Mutating a minibinder against 3-oxoacyl-[acyl-carrier-protein] reductase

The target was a bacterial 3-oxoacyl-[acyl-carrier-protein] reductase. Its site combined several loops with an arginine-rich helical stretch, and the binder was a 93-residue design with three helices.

Target sequence: MTEQRVLVTAAASGIGREIALAFKNAGARVHAADINAEGLEQLEGITTSVTDVSDSAQVTQCVADAVEAMGGIDVLINCAGIAGPTAPFGDITPEQWNSVIGVNLLGTIAMTREVLPYLTQNETSSLIFISSLGGRFGYQNRAPYAVTKRGLIALTETLAIELGEQGVRVNAIAPGAVAGERIERVINGRAQAEGKSYEQAKAEMLGKQSLKYFTDPADIAQLCVFIASPAGKSISGATLPIDGNSASA

Starting binder: GRDDDDDDEEEERDKEALEQMFDFLEQLVAQNLSPSALKEALEEGQEAFEKQYKKNGVSPEMEEKVRKVFNNFLKDVEEEEEEERRRRRRRRR

All structures and binding outcomes here were predicted by a model, not measured. Each round began from the working design, the best so far, and its mutations were discarded unless noted. Mutated residues are the binder's, and the partners they touch are the target's.

Round 1. Leu25Lys and Glu26Ile replaced a leucine resting on Val186 and a glutamate that touched Met205 and formed a salt bridge with Arg190. Computed binding fell sharply, and no reliable pose emerged. Putting a charge against nonpolar Val186 may have been costly, though either mutation could be responsible.

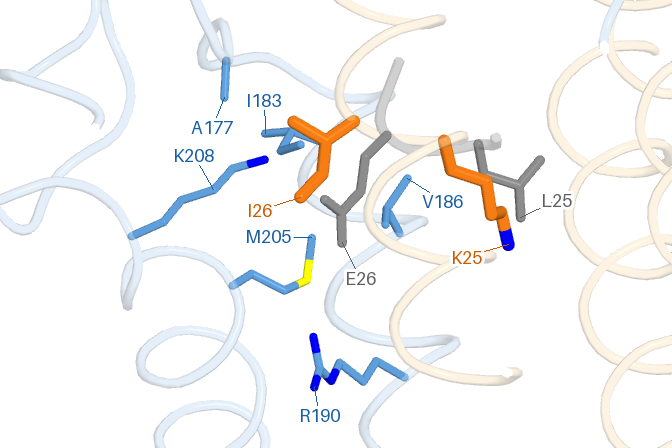
Glu26Ile and Leu25Lys near target Val186, Arg190 and Met205, with old side chains gray, new ones orange and target residues blue. Only one of the repeated predictions is pictured each time, with dashes for its possible hydrogen bonds; the discussion ignores those that don't recur across predictions.

Round 2. Val29Ile enlarged a residue lying against Arg182 and Ile183, while Glu80Tyr removed an acid paired with Arg182 and Arg185. The pair was predicted to weaken binding. The binder could not be placed with confidence, so crowding and lost charge pairing remained guesses.

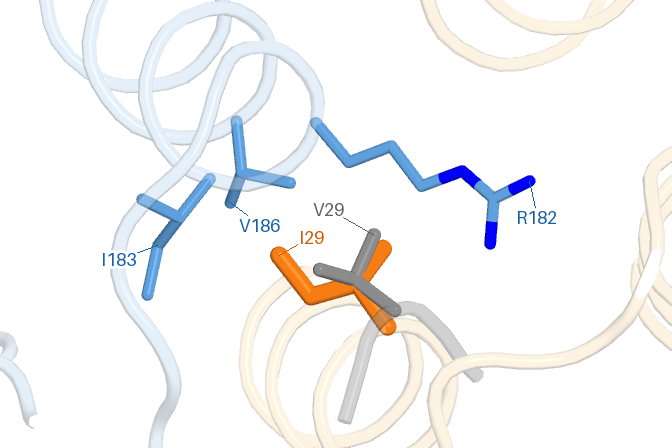
Val29Ile beside target Arg182, Ile183 and Val186.

Round 3. Glu26Met, Pro35Glu and Asp76Tyr replaced, respectively, Arg190's salt-bridge partner, a proline grazing Arg182 and an acid paired with Arg185. Predicted binding held about level. Met26 nestled against Ala177, Ile183, Met205 and Phe214, and Tyr76 against Glu181, Arg182 and Arg185, so packing perhaps offset the lost bridges.

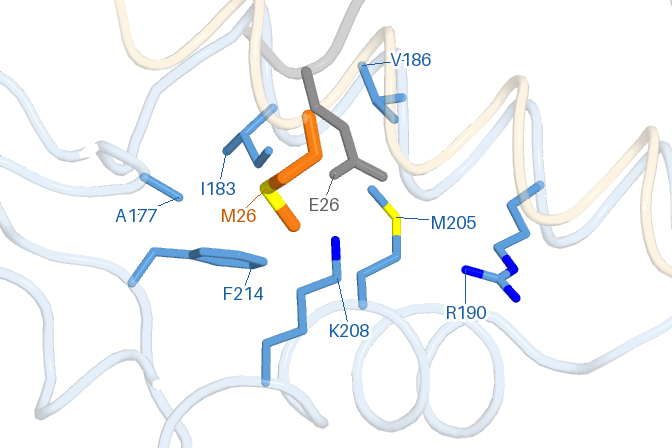
Glu26Met among target Ala177, Ile183, Met205 and Phe214.

Round 4. Gln27Val, Asn32Tyr and Ser36Leu changed a glutamine hydrogen-bonded to Tyr139, an asparagine against Gly14 and Ile15, and a serine without a steady partner. The modelled interaction was about as strong as before. Tyr32 additionally reached Val178 and Pro217, possibly balancing the hydrogen bond that Val27 gave up.

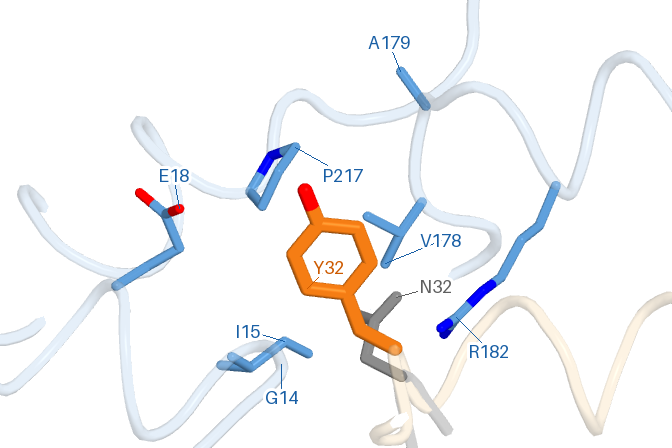
Asn32Tyr near target Gly14, Ile15, Val178 and Pro217.

Round 5. Glu26Lys reversed the charge beside Arg190, Leu33Phe enlarged a loop residue whose backbone bonded to Arg182, and Glu80Asp shortened the acid bridging Arg182 and Arg185. Computed binding went up, and this became the working design. In a shifted pose, Lys26 lay along Ala177, Ile183 and Met205 and hydrogen-bonded to the Met205 backbone. Phe33 touched Ile82 and Ala83, Asp80 kept only the Arg185 bridge, and binder Asp23 paired with Lys208. Lysine's nonpolar stem and hydrogen-bonding tip plausibly suited this patch, although its effect was not isolated.

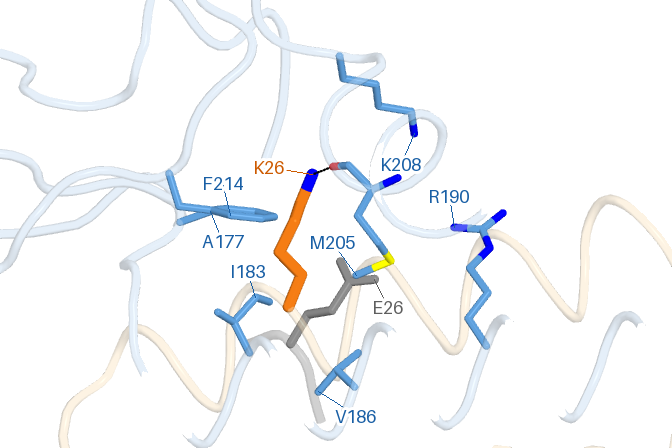
Glu26Lys among target Ala177, Ile183 and Met205.

Round 6. Glu44Phe and Gly45Asn altered second-helix residues that respectively bonded to the backbone of Thr86 and brushed that residue, while Asp80Lys reversed a charge paired with Arg185. The variant was predicted to bind far more weakly. It had no dependable pose, but repulsion between Lys80 and the target's arginines was a plausible contributor.

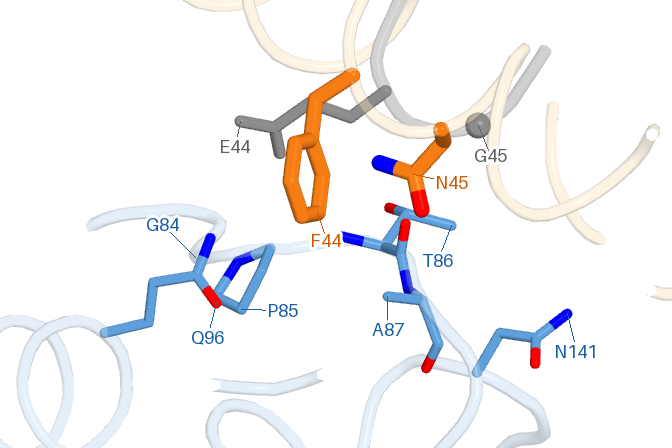
Glu44Phe and Gly45Asn, laid onto the earlier pose, near target Pro85, Thr86 and Ala87.

Round 7. Asn32Asp changed a residue now bonded to the backbones of Ser13 and Ile15, and Arg88Ser removed a salt bridge to Glu38. Computed binding hardly moved. Asp32 retained the Ile15 bond, Ser88 hydrogen-bonded to Glu38, and binder Arg92 took over the bridge, which probably cushioned the change.

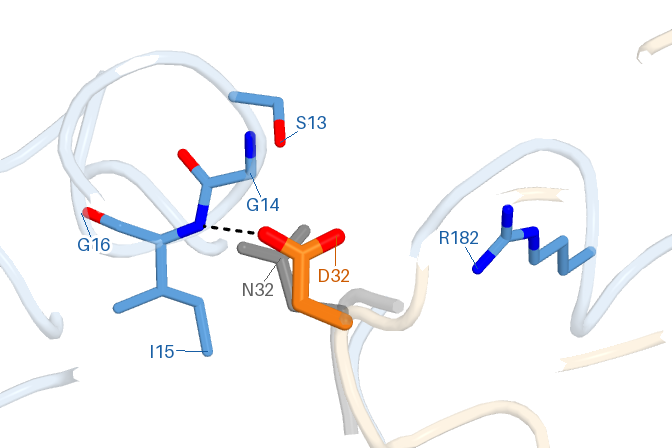
Asn32Asp beside target Ser13, Gly14 and Ile15.

Round 8. Gln31Met replaced a hydrogen-bond partner of Tyr145, alongside Ala48Val against Thr86 and Phe73Gln against Val186. The modelled interaction got stronger, and all three were carried forward. Met31 contacted both Tyr139 and Tyr145, Val48 stayed on Thr86, and Gln73 added a bond to the Arg185 backbone. Flexible, nonpolar methionine may have suited the two aromatic rings better than an amide did, though the other mutations could share the credit.

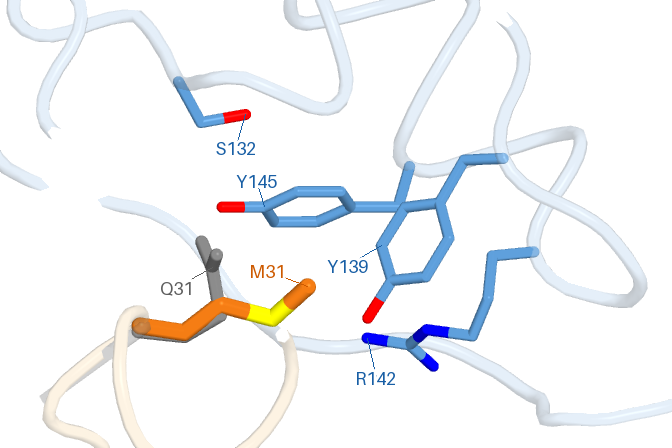
Gln31Met near target Tyr139, Arg142 and Tyr145.

Round 9. Phe22Gln removed a ring spanning Val186, Gly189, Arg190 and Met205, and Met31Trp enlarged the residue against the two tyrosines. Together they were predicted to impair binding severely. Gln22 made hydrogen bonds but packed only against Met205, Trp31 left Tyr139 for Gly81 and Lys149, and binder Glu19 lost its bridge to Arg190. The new contacts apparently could not replace the old fit.

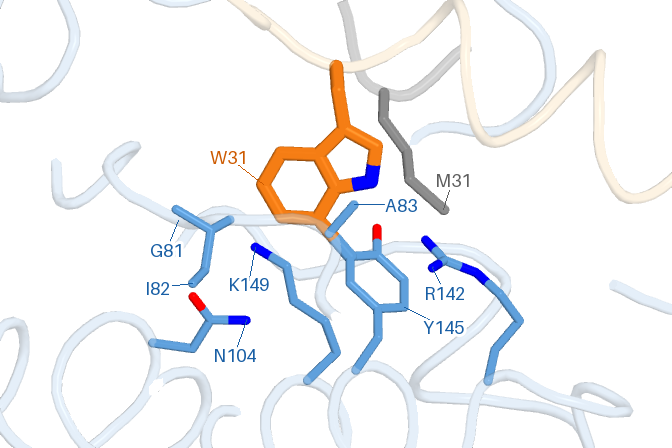
Met31Trp among target Gly81, Tyr145 and Lys149.

Round 10. Phe33Leu and Asp80Glu restored two starting residues, at positions touching Ala83 and Arg182 in the first case and bridging Arg185 in the second. This variant was predicted to bind more tightly and became the working design. Leu33 kept the same contacts, while Glu80 reached both Arg182 and Arg185, probably thanks to its extra methylene. Binder Lys26 also gained a bond to Gln209. In hindsight, Glu26Lys was the likely source of the gain in round 5.

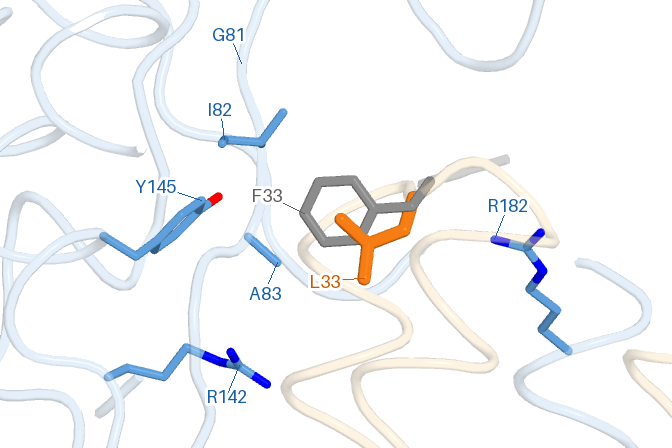
Phe33Leu near target Ile82, Ala83 and Arg182.

Round 11. Met21Thr changed a residue with no lasting target contact, and Glu44Gln neutralized one bonded to the Thr86 backbone. Predicted binding was essentially unchanged. Gln44 made the same bond, suggesting that it needed no charge.

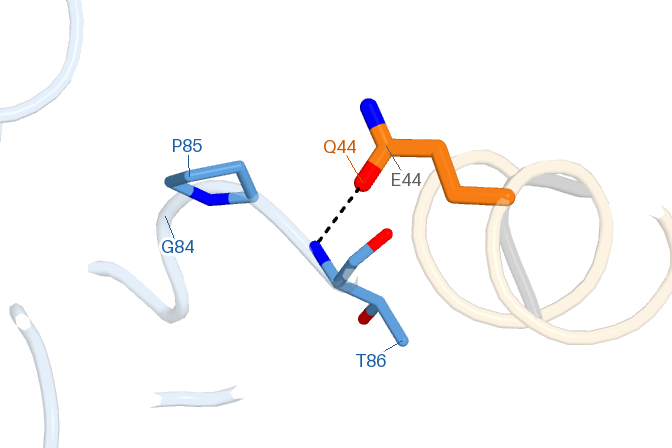
Glu44Gln beside target Gly84, Pro85 and Thr86.

Round 12. Glu16Ala, off the interface, came with Lys26Glu and Met31Gln. The lysine had engaged Ala177, Met205 and Gln209, and the methionine Ala83, Tyr139, Arg142 and Tyr145. Computed binding dropped steeply. Glu26 held only Met205 and Gln31 merely skimmed Ala83 and Tyr145, so lost contacts at these two positions were the likely cause.

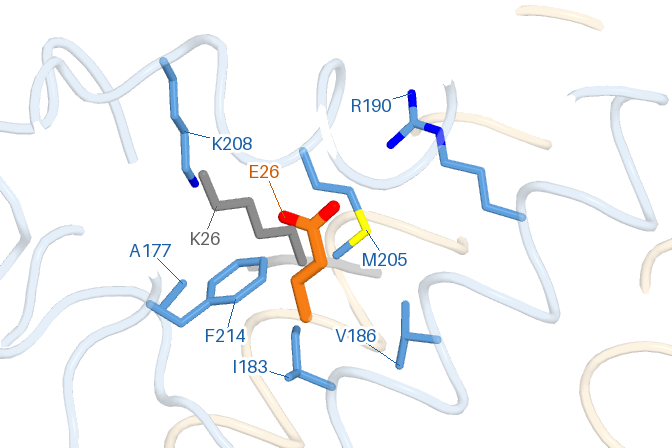
Lys26Glu near target Ala177, Arg190 and Met205.

Round 13. Ala41Gln lengthened a residue just within reach of Thr86 and Arg142, and Gln46Ala trimmed one with no regular partner. Modelled binding stayed much the same. Gln41 hydrogen-bonded to Thr86, Arg142 and the Gly84 backbone, and the contacts did not explain why this brought no benefit.

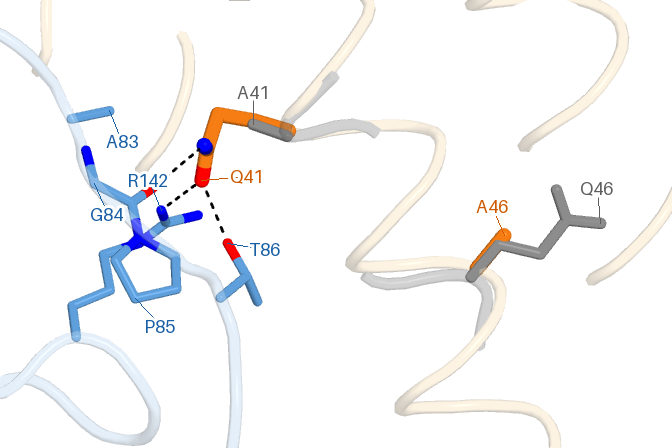
Ala41Gln and Gln46Ala with target Gly84, Thr86 and Arg142.

Round 14. Lys26Met removed the amine near Met205 and Gln209, Met31Gln changed the residue against the tyrosines, and Asn32Asp altered one touching Ile15. The modelled interaction got weaker. Met26 lay against Ala177, Met205 and Phe214 without hydrogen bonds, and Gln31 bonded to Tyr139 but packed only against Tyr145. Since Asp32 had been tolerated in round 7, positions 26 and 31 were the likelier causes.

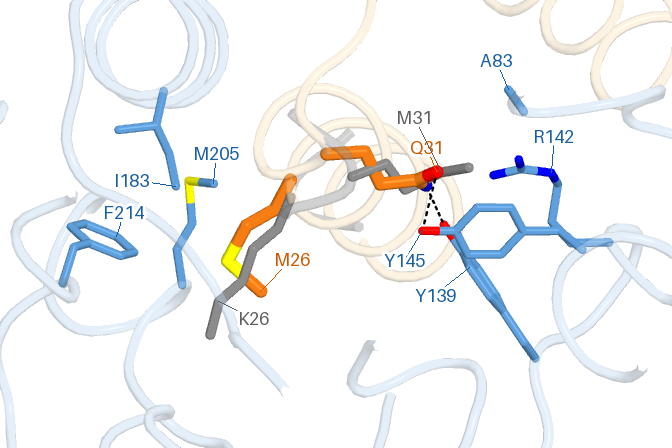
Lys26Met and Met31Gln near target Tyr139, Tyr145, Met205 and Phe214.

Round 15. Lys26Ile, Leu33Arg and Glu44Ile replaced the lysine bonded to Met205 and Gln209, the leucine on Ala83 and the glutamate bonded to Thr86. Predicted binding went down a long way. The pose shifted, Ile26 made no hydrogen bonds, Arg33 turned to Ser13 and Gly14, and Ile44 lost steady contact. Isoleucine's lack of a polar tip probably contributed.

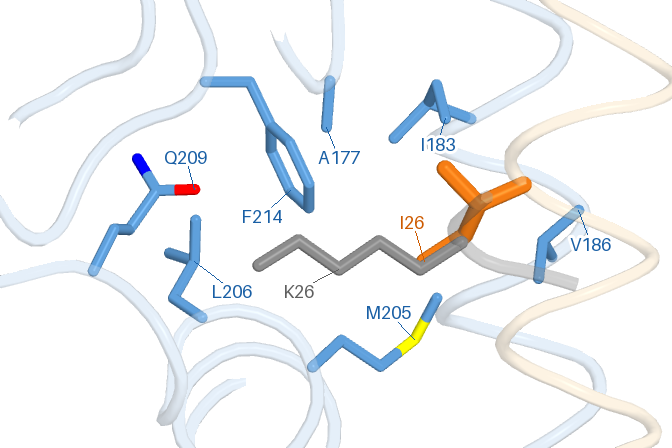
Lys26Ile among target Ile183, Met205 and Gln209.

Round 16. Leu25Met, Pro35Ser and Glu80Tyr changed the leucine on Val186, the proline close to Arg182 and the acid shared by Arg182 and Arg185. The combination was predicted to weaken binding. Met25 stayed on Val186 and Ser35 bonded to Arg182, but Tyr80 only grazed Glu181 and Arg185. Losing both salt bridges was the simplest explanation, consistent with round 2.

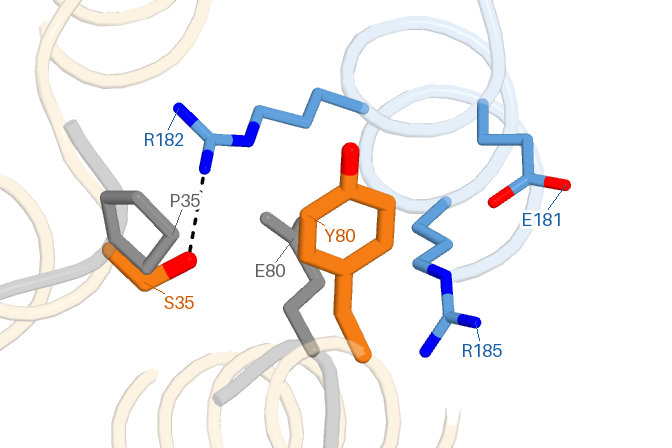
Glu80Tyr and Pro35Ser near target Glu181, Arg182 and Arg185.

Round 17. Phe22Thr shrank the residue covering Gly189, Arg190 and Met205, and Gly45Gln added a side chain where glycine had brushed Thr86. Computed binding fell heavily. Gln45 bonded to the Thr86 backbone, but Thr22 missed Gly189, and in the shifted pose binder Asp23 and Lys26 lost Lys208 and Gln209, respectively. As round 9 also hinted, the ring may have helped seat the first helix.

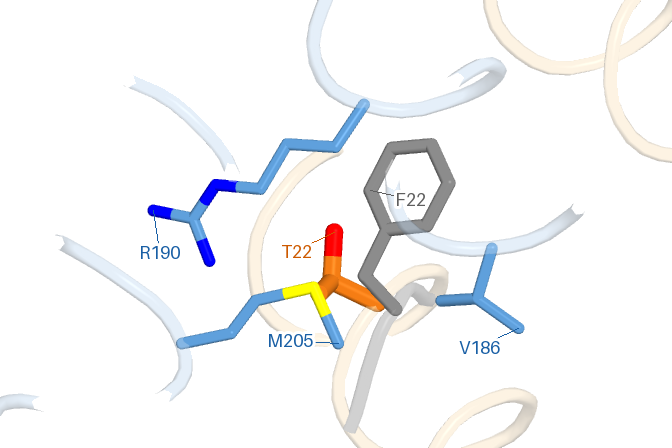
Phe22Thr near target Val186, Arg190 and Met205, with the old binder laid onto the new pose.

The best design overall came from round 10. It carried Glu26Lys, Gln31Met, Ala48Val and Phe73Gln, had a confidently modelled interface, and was predicted to bind far more tightly than the start.

Final binder: GRDDDDDDEEEERDKEALEQMFDFLKQLVAMNLSPSALKEALEEGQEVFEKQYKKNGVSPEMEEKVRKVFNNQLKDVEEEEEEERRRRRRRRR

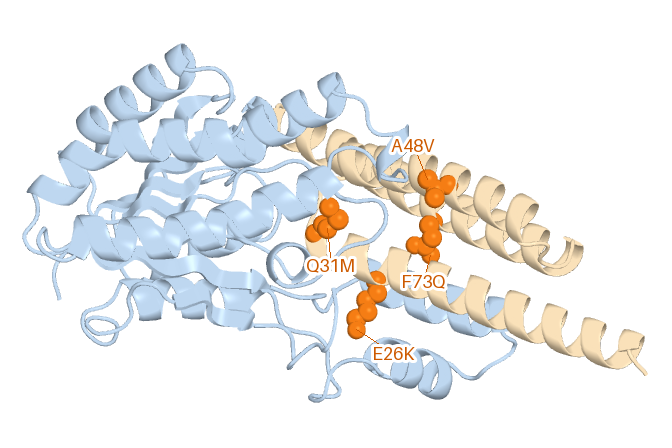
The final complex, with the target pale blue, the binder pale orange and side chains that differ from the start as orange spheres.

The predictions favored a binder whose first helix carried much of the interface: an aromatic ring at 22 over target Gly189, Arg190 and Met205, a lysine at 26 that could both pack and donate hydrogen bonds, and a flexible nonpolar residue at 31 against target Tyr139 and Tyr145. Binder Leu25 and Val29 supplied nonpolar contacts with Val186 and Ile183. Beyond that helix, they favored leucine at 33 together with a glutamate at 80, long enough to reach target Arg182 and Arg185. Binder positions 32, 41 and 88 tolerated change, and extra contacts alone did not guarantee a computed gain. Although mutations were always tested in groups, the predictions argued against polar replacements at 22, glutamate or isoleucine at 26, glutamine or bulky tryptophan at 31, and losing the negative charge at 80.